# Side-chain changes in a nanobody against a Branchiostoma kinase-like protein

The target was calcium-dependent protein kinase 24-like from Branchiostoma.

Target sequence: MASSTDELEQECEKILSDKELFNDYVARMNHWMRLNNGRVIDLFRKFDTNGDSVVSYQEFKEGMQRLGAPCSLAELHLLAKLLDTDNSRTIDYMEFSKGLRYMRKI

Starting nanobody, numbered sequentially rather than by an antibody scheme: QVQLQESGGGLVQAGGSLRLSCTTSGLTLSIYNISWFRQAPGEEREFVGAILWGVGVTDYADSVKGRFTISRDNAKNTFYLQMNSLKTEDTAVYYCAAIGGIFRTDPEDYQYWGQGTQVTVSS

In silico complex, binder last:
């Protein structure tokens, strides 16, 4: 249902506006990522088609779905937004690594 | 054009309270987060705390946990740092700074900065 970019952004805002939903989301993502960290990094690098360590939101979401991440499309979109520190609508390896570290703290 | 402006600094007695403001313009606040940093004379800037997109998801440096609270007024594009139970060690120039995505504790990751406001805590 939330397949358009506008719908995904609206669903992200719902998660972000509710502390309980956000805490549950972060806990679920952190748990899965701890068990699958190596697989995510490898898949992230495989989708890096430019060789510059930059992956688009679409490539990121597709890769995470392929790995079986326990997340809706909106939740994957939110993860991409949280990792994208300069709002480039891409994620580089440094943003990915540093962002994951900070997400584990919250 | 992005601008951040801190205000509300001043002299306060130890044990007292002070509220700082950070007024923003030119930022899309559904994308950028505001964090507070401080810098004492002769020290490097250190992370004080941050709030994620006004949701109430926050993080604080251990030295200020329980004493400082960050909040936001979306209608005014303004963020607040409420500082209670102030200590002489809190004396510093306080800065607000903006970053996209999840907030970070390293000041070099931040794109936009205010000019700072002085807080002095006397014993």
């Amino acid at each position: 249902m939330a397949s358009s970019t506008d719908e995904l952004e609206q669903e992200c805002e719902k998660i972000l506006s509710d502390k309980e939903l956000f805490n549950d989301y972060v806990a679920r993502m952190n748990h899965w990522m701890r068990l699958n960290n190596g697989r995510v990094i490898d898949l992230f690098r495989k989708f890096d088609t430019n060789g510059d360590s930059v992956v688009s939101y679409q490539e990121f979401k597709e890769g995470m779905q392929r790995l079986g991440a326990p997340c809706s499309l909106a939740e994957l979109h939110l993860l991409a937004k949280l990792l994208d520190t300069d709002n480039s609508r891409t994620i580089d390896y440094m943003e990915f690594s540093k962002g994951l570290r900070y997400m584990r703290k919250i | 054009q992005v601008q951040l402006q801190e205000s509300g600094g001043g002299l306060v007695q130890a044990g007292g309270s002070l509220r700082l403001s950070c007024t923003t313009s030119g930022l899309t606040l559904s994308i950028y987060n505001i964090s507070w940093f401080r810098q004492a004379p002769g020290e490097e800037r250190e992370f004080v705390g941050a709030i994620l997109w006004g949701v109430g998801v926050t993080d604080y440096a251990d030295s200020v946990k329980g004493r400082f609270t960050i909040s936001r007024d979306n209608a005014k594009n303004t963020f607040y740092l409420q500082m209670n139970s102030l200590k002489t060690e809190d004396t510093a120039v306080y800065y607000c700074a903006a970053i996209g995505g999840i907030f970070r504790t390293d000041p070099e990751d931040y794109q936009y900065w205010g000019q700072g406001t002085q807080v002095t805590v006397s014993s």

All structures and binding outcomes came from prediction, and none was measured.

## Trial 1: tryptophan in place of Gly56

Gly56, in the binder's CDR2, had no steady target contact. With tryptophan in its place, predicted binding stayed about level, and the starting design remained the parent sequence. Trp56 found no steady partner either. Elsewhere, binder Thr105 gained a hydrogen bond to target Tyr102, while binder Val55 and Phe103 lost contact with target Ser17 and Ile106, respectively.

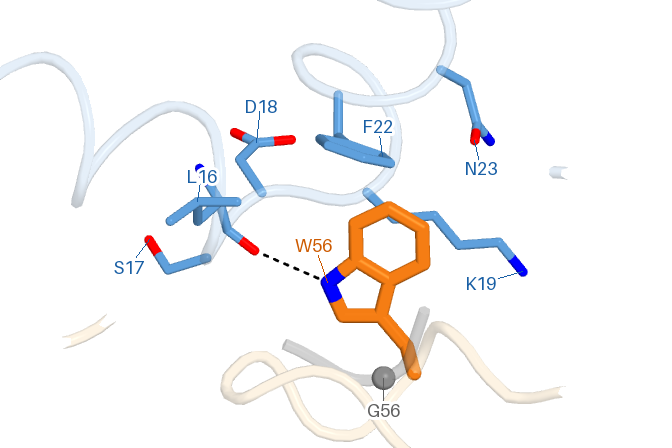
Tryptophan in place of Gly56 near target Lys19 and Phe22, with the old side chain gray, the new one orange and target residues blue. Throughout, dashed lines are the polar contacts of just the one model drawn; the text counts only contacts that most of the models share.

## Trial 2: alanine in place of Gly101

Gly101, in CDR3, grazed target Lys81, Leu82 and Asp84. On computational assessment, alanine seemed to hurt binding and was dropped. The variant could not be placed reliably on the target, perhaps because even a methyl group crowded this part of the loop.

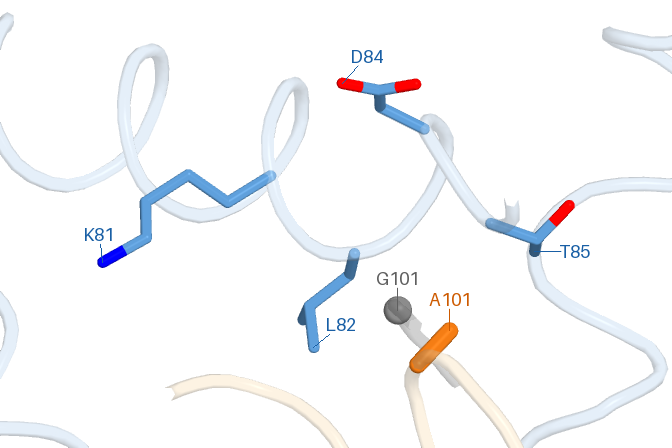
Alanine in place of Gly101, beside target Lys81, Leu82, Asp84 and Thr85.

## Trial 3: histidine in place of Gly100

Gly100, in CDR3, shared a backbone hydrogen bond with target Thr85. Predicted affinity after the change to histidine stood far above that of the parent sequence, and the change was carried forward.

His100 lay against target Lys81, Thr85 and Asn87, and hydrogen-bonded to Asn87 and the Asp84 backbone. Its ring, able both to pack and to hydrogen-bond, probably suited this polar target loop. Among other shifts, binder Ser30 gained a hydrogen bond to target Glu13, and binder Ile31 moved from target Asn87 to Leu16 and Lys81.

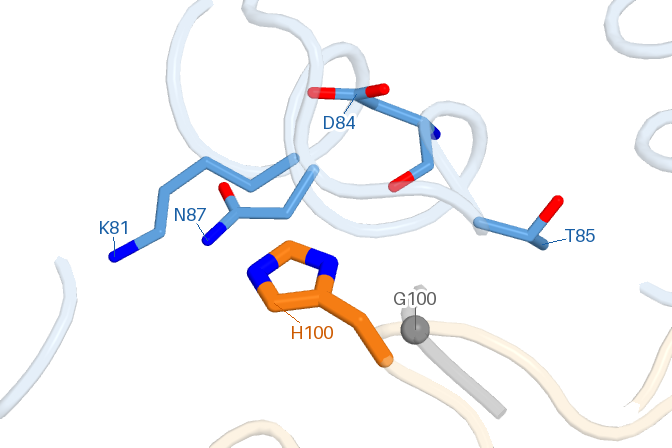
Histidine in place of Gly100, with target Lys81, Asp84, Thr85 and Asn87.

## Trial 4: tyrosine in place of Ile99

Ile99, in CDR3, rested against target Thr85. The model suggested that tyrosine left affinity far lower than before, and the change was discarded. No dependable binding arrangement emerged. The long aromatic side chain may not have fitted where compact isoleucine did.

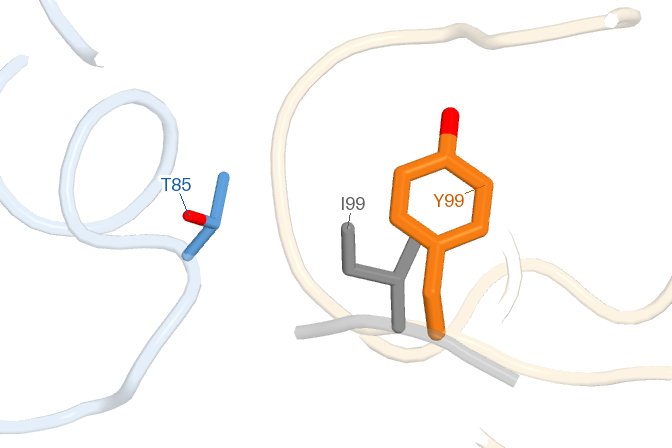
Tyrosine in place of Ile99, near target Thr85.

## Trial 5: proline in place of Val55 and tryptophan in place of Asp59

In CDR2, Val55 touched target Leu16 and Phe22 and shared a backbone hydrogen bond with Leu16, whereas Asp59 had no steady partner. The double variant's predicted binding outperformed that of the parent sequence, and both changes were kept.

Pro55 retained both nonpolar contacts but not the hydrogen bond, consistent with proline's lack of a backbone NH. Trp59 reached target Ile106. Added hydrophobic contact or a stiffer loop could have helped, but neither change was tried alone.

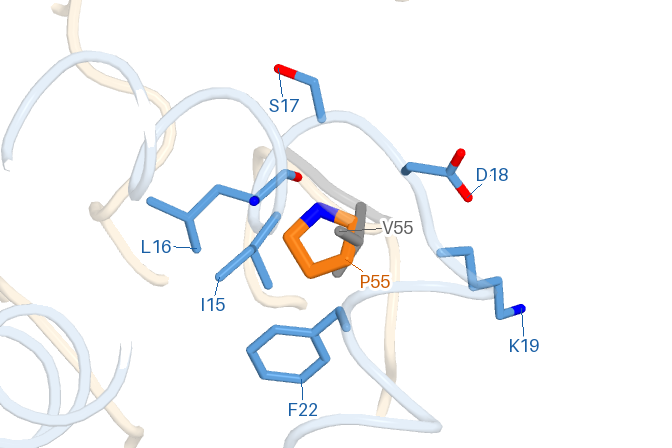
Proline in place of Val55, with target residues including Leu16 and Phe22.

## Trial 6: phenylalanine in place of Leu52

Leu52, in CDR2, lay against target Phe22. Checked in silico, phenylalanine looked like a major downgrade, so leucine stayed. The variant's position on the target was uncertain. A rigid ring may have been too bulky beside target Phe22, despite being similarly nonpolar.

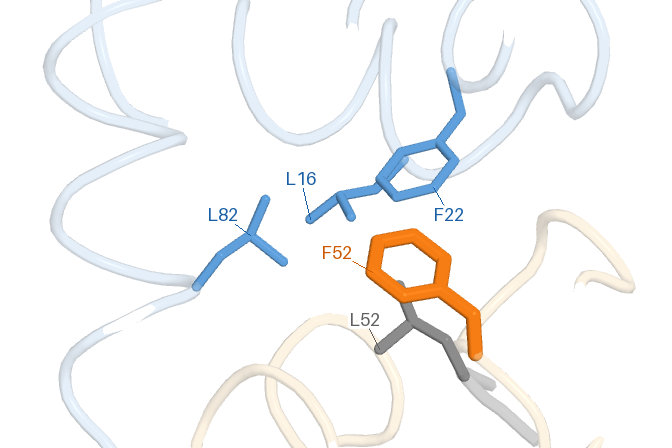
Phenylalanine in place of Leu52, superimposed on the earlier design's pose, with target Leu16, Phe22 and Leu82.

## Trial 7: threonine in place of Asn33

Asn33, in CDR1, made no consistent target contact. With threonine in place, predicted binding rose, and this variant became the parent sequence. Thr33 had no steady partner either. Binder Ile102 gained contact with target Ile106, while binder Arg104 lost a hydrogen bond to the backbone of target Leu83. These contacts did not clearly explain the gain, which may have been indirect.

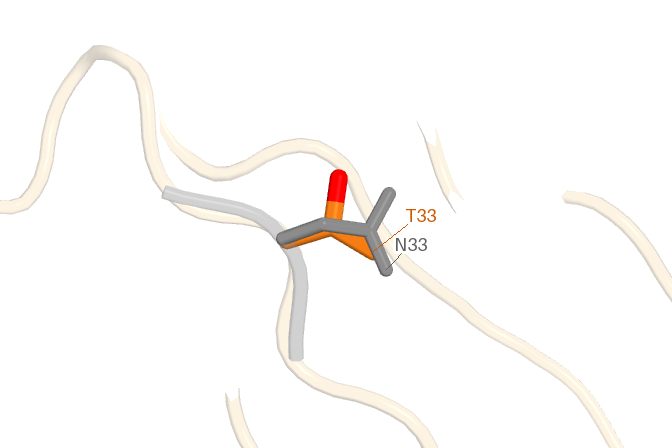
Threonine in place of Asn33, with no target residue near enough to draw.

## Trial 8: glutamate in place of Ser30

Ser30, in CDR1, hydrogen-bonded to target Glu13 and touched target Leu16. In the prediction, glutamate seemed to hurt binding severely and was rejected. Glu30 held no steady contact, and binder His100 lost its packing against target Thr85 and its hydrogen bond to the target's Lys81 backbone. Replacing a small hydroxyl donor with a negative charge probably caused repulsion from target Glu13.

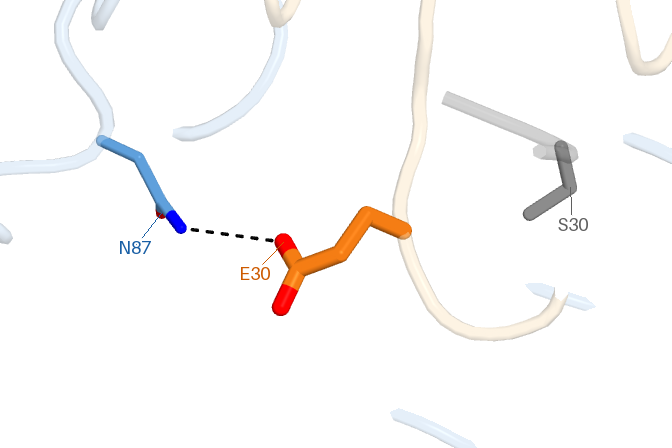
Glutamate in place of Ser30, with the earlier binder superimposed on the new pose and target Asn87 drawn.

## Trial 9: aspartate in place of Ile31 and glutamine in place of Gly56

Ile31, in CDR1, nestled against target Leu16, Lys81 and Leu82, while Gly56, in CDR2, brushed target Lys19. Computed affinity after both changes stood far below that of the parent sequence, and neither was kept. No reliable complex was obtained. A charge placed against two leucines was a plausible cause, although the changes were not separated.

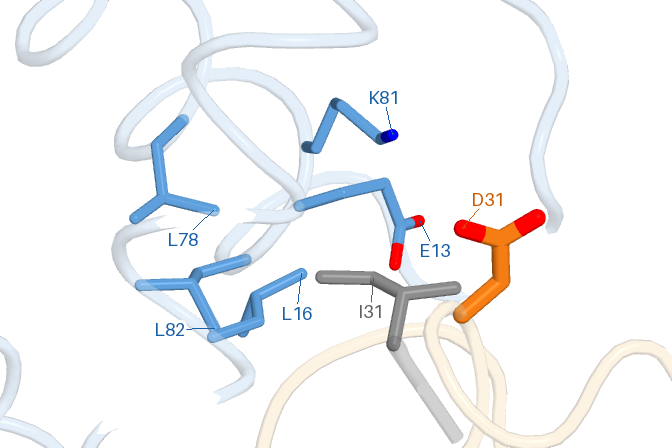
Aspartate in place of Ile31, overlaid on the earlier design's pose, near target Leu16, Lys81 and Leu82.

## Trial 10: glycine in place of His100

Binder His100 contacted target Lys81, Thr85 and Asn87, with hydrogen bonds to Asn87 and the backbones of Lys81 and Asp84. The model suggested that restoring glycine left affinity far lower than before, so histidine was retained. Gly100 made only a backbone hydrogen bond with target Thr85, and binder Ser30 lost its bond to target Glu13. This mirrored trial 3, supporting a central role for the histidine side chain.

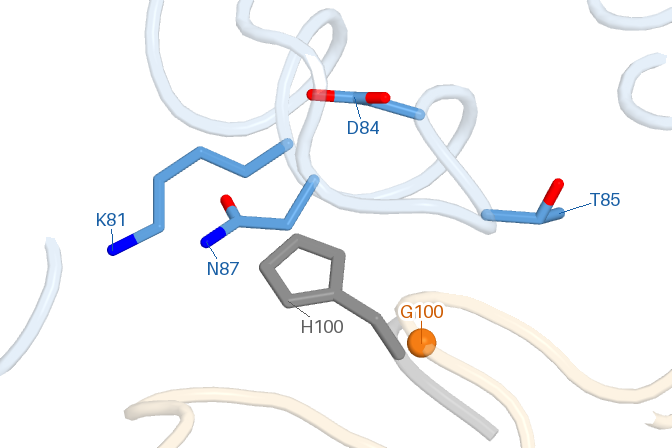
Glycine in place of His100, with target Lys81, Asp84, Thr85 and Asn87.

## Trial 11: aspartate in place of Gly101

Binder Gly101 lightly touched target Lys81 and Leu82. The aspartate variant's modelled binding fell far short of that of the parent sequence, and glycine stayed. As with alanine, no trustworthy placement was found. Both results suggested a need for glycine's small size or backbone freedom, with charge near target Asp84 possibly adding a penalty.

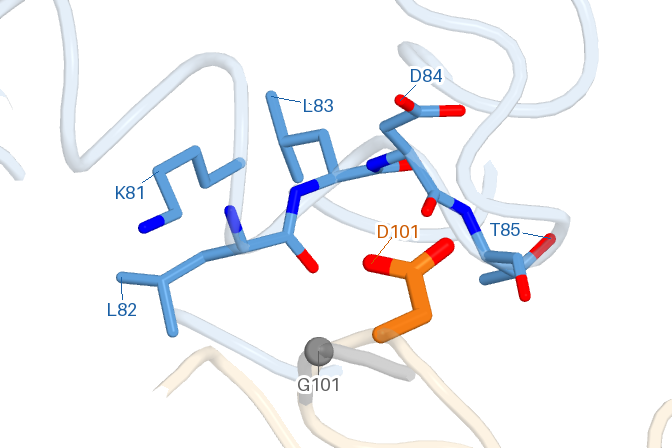
Aspartate in place of Gly101, overlaid on the earlier design's pose, beside target Lys81 through Thr85.

## Trial 12: tyrosine in place of Ile31 and arginine in place of Gly54

Binder Ile31 sat against target Leu16, Lys81 and Leu82, and Gly54, in CDR2, skimmed target Leu16 and Ser17. Evaluated in silico, the pair looked like a large step down in binding and was discarded.

Tyr31 touched target Cys12, Leu16, Leu78 and Lys81, but not Leu82. Arg54 formed a salt bridge with target Glu13, which lost its hydrogen bond from binder Ser30. Either tyrosine's bulk or competition for that glutamate could have been responsible.

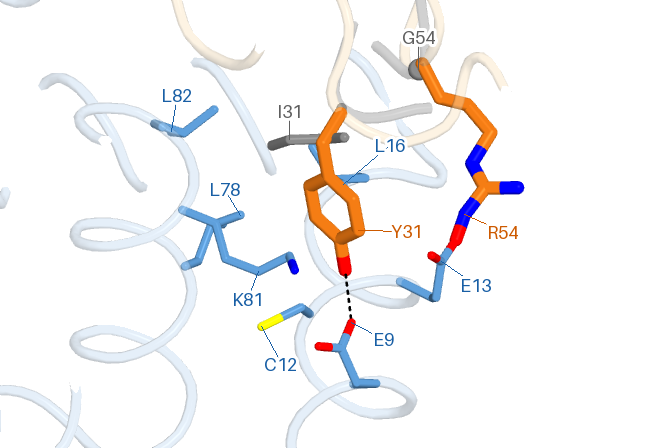
Tyrosine in place of Ile31 and arginine in place of Gly54, near target Cys12, Glu13, Leu16, Leu78 and Lys81.

## Trial 13: methionine in place of Phe103

Phe103, in CDR3, leaned on target Tyr102. With methionine in place, expected binding stayed roughly level, and the parent sequence was retained. Met103 kept that contact, suggesting that an aromatic ring was not essential. Binder Arg104 gained a hydrogen bond to the backbone of target Glu95, while binder Val57 lost contact with target Lys19.

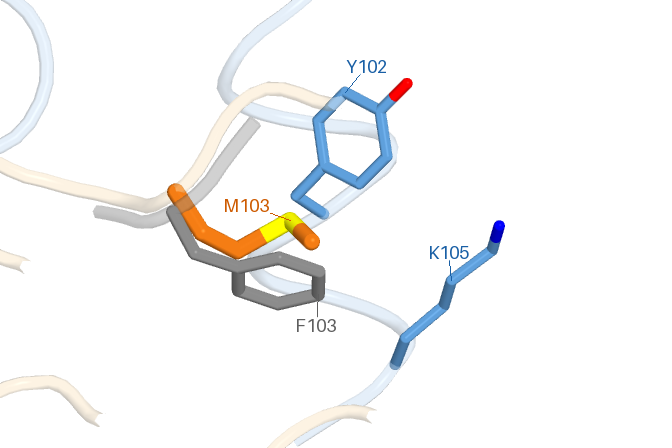
Methionine in place of Phe103, with target Tyr102 and Lys105.

## Trial 14: leucine in place of Pro55

Binder Pro55 rested on target Leu16 and Phe22. By computation, leucine seemed to hurt binding greatly and was not adopted. Leu55 kept both partners, added target Ser17 and Asp18, and restored the backbone hydrogen bond with target Leu16. However, binder Val57 lost contact with target Phe22, and binder His100 lost its bond to target Asn87. Longer than valine or proline, leucine may have displaced the binder from more useful contacts.

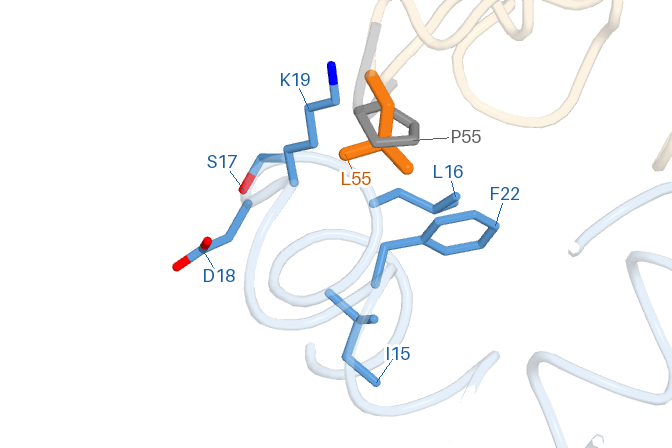
Leucine in place of Pro55, near target Leu16, Ser17, Asp18 and Phe22.

## Trial 15: methionine in place of Val57

Val57, in CDR2, contacted target Lys19 and Phe22. Predicted affinity with methionine stood about level with that of the parent sequence, so valine remained. Met57 kept both contacts and reached target Asn23, a polar neighbor that presumably offered little to a nonpolar side chain.

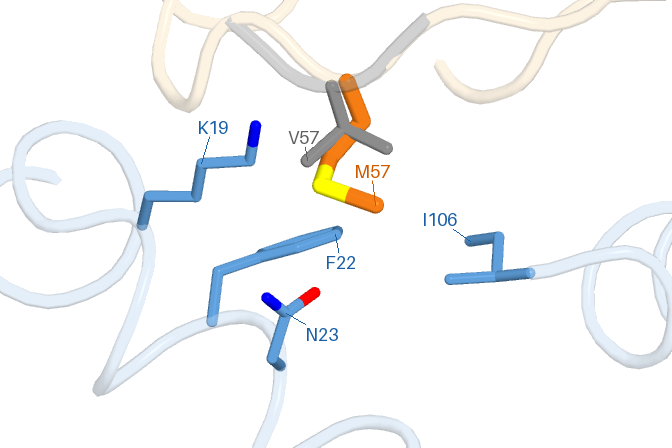
Methionine in place of Val57, with target Lys19, Phe22, Asn23 and Ile106.

## Trial 16: threonine in place of Tyr32

Tyr32, in CDR1, made only marginal contact with target Asn87. The model suggested that threonine left affinity lower than before, and tyrosine was kept. Thr32 had no steady partner, and binder His100 lost its contacts with target Lys81 and its hydrogen bond to target Asn87. The tyrosine may therefore have helped to position the histidine.

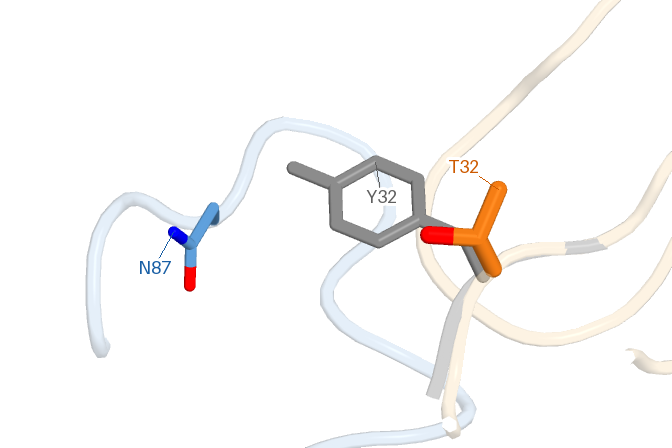
Threonine in place of Tyr32, near target Asn87.

## The final design and what the predictions favored

The best design came from trial 7 and carried Thr33, Pro55, Trp59 and His100. Its interface was confidently modelled, and its predicted binding was far better than that of the starting nanobody.

Final sequence: QVQLQESGGGLVQAGGSLRLSCTTSGLTLSIYTISWFRQAPGEEREFVGAILWGPGVTWYADSVKGRFTISRDNAKNTFYLQMNSLKTEDTAVYYCAAIHGIFRTDPEDYQYWGQGTQVTVSS

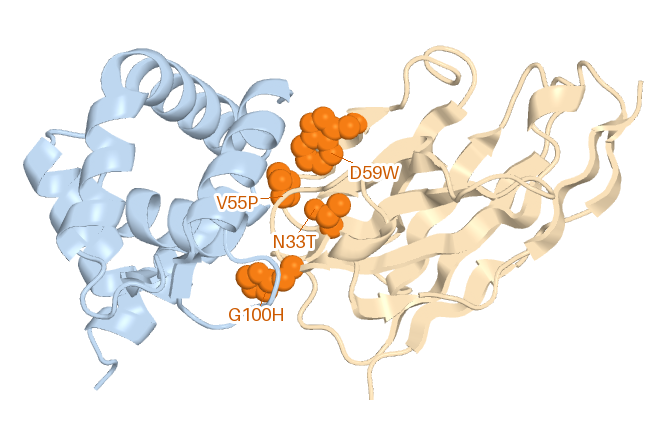
The final complex, with the target pale blue, the binder pale orange and side chains that differ from the start as orange spheres.

The predictions most clearly favored histidine at binder position 100, packing and hydrogen-bonding around the target's Asp84 to Asn87 loop, flanked by binder Ile99 and Gly101. In CDR1, they favored a small hydrogen-bond donor at 30 for target Glu13 and an aliphatic residue at 31 for target Leu16 and Leu82. Binder Tyr32 and Thr33 appeared to help indirectly.

Around target Phe22, they favored the binder's modestly sized nonpolar Leu52 and Pro55, with valine or methionine at 57. Binder Trp59 and Ile102 covered target Ile106, while binder residues 102 to 105 engaged target Tyr102, with phenylalanine or methionine serving at 103.

The predictions disfavored glutamate at binder position 30, either side chain tried at 101, aromatic rings at 52 and 99, and leucine at 55. Aspartate and tyrosine at 31 were also suspect, though tested only alongside other changes. New contacts did not improve predicted binding when they came at the cost of those made by binder Ser30 or His100.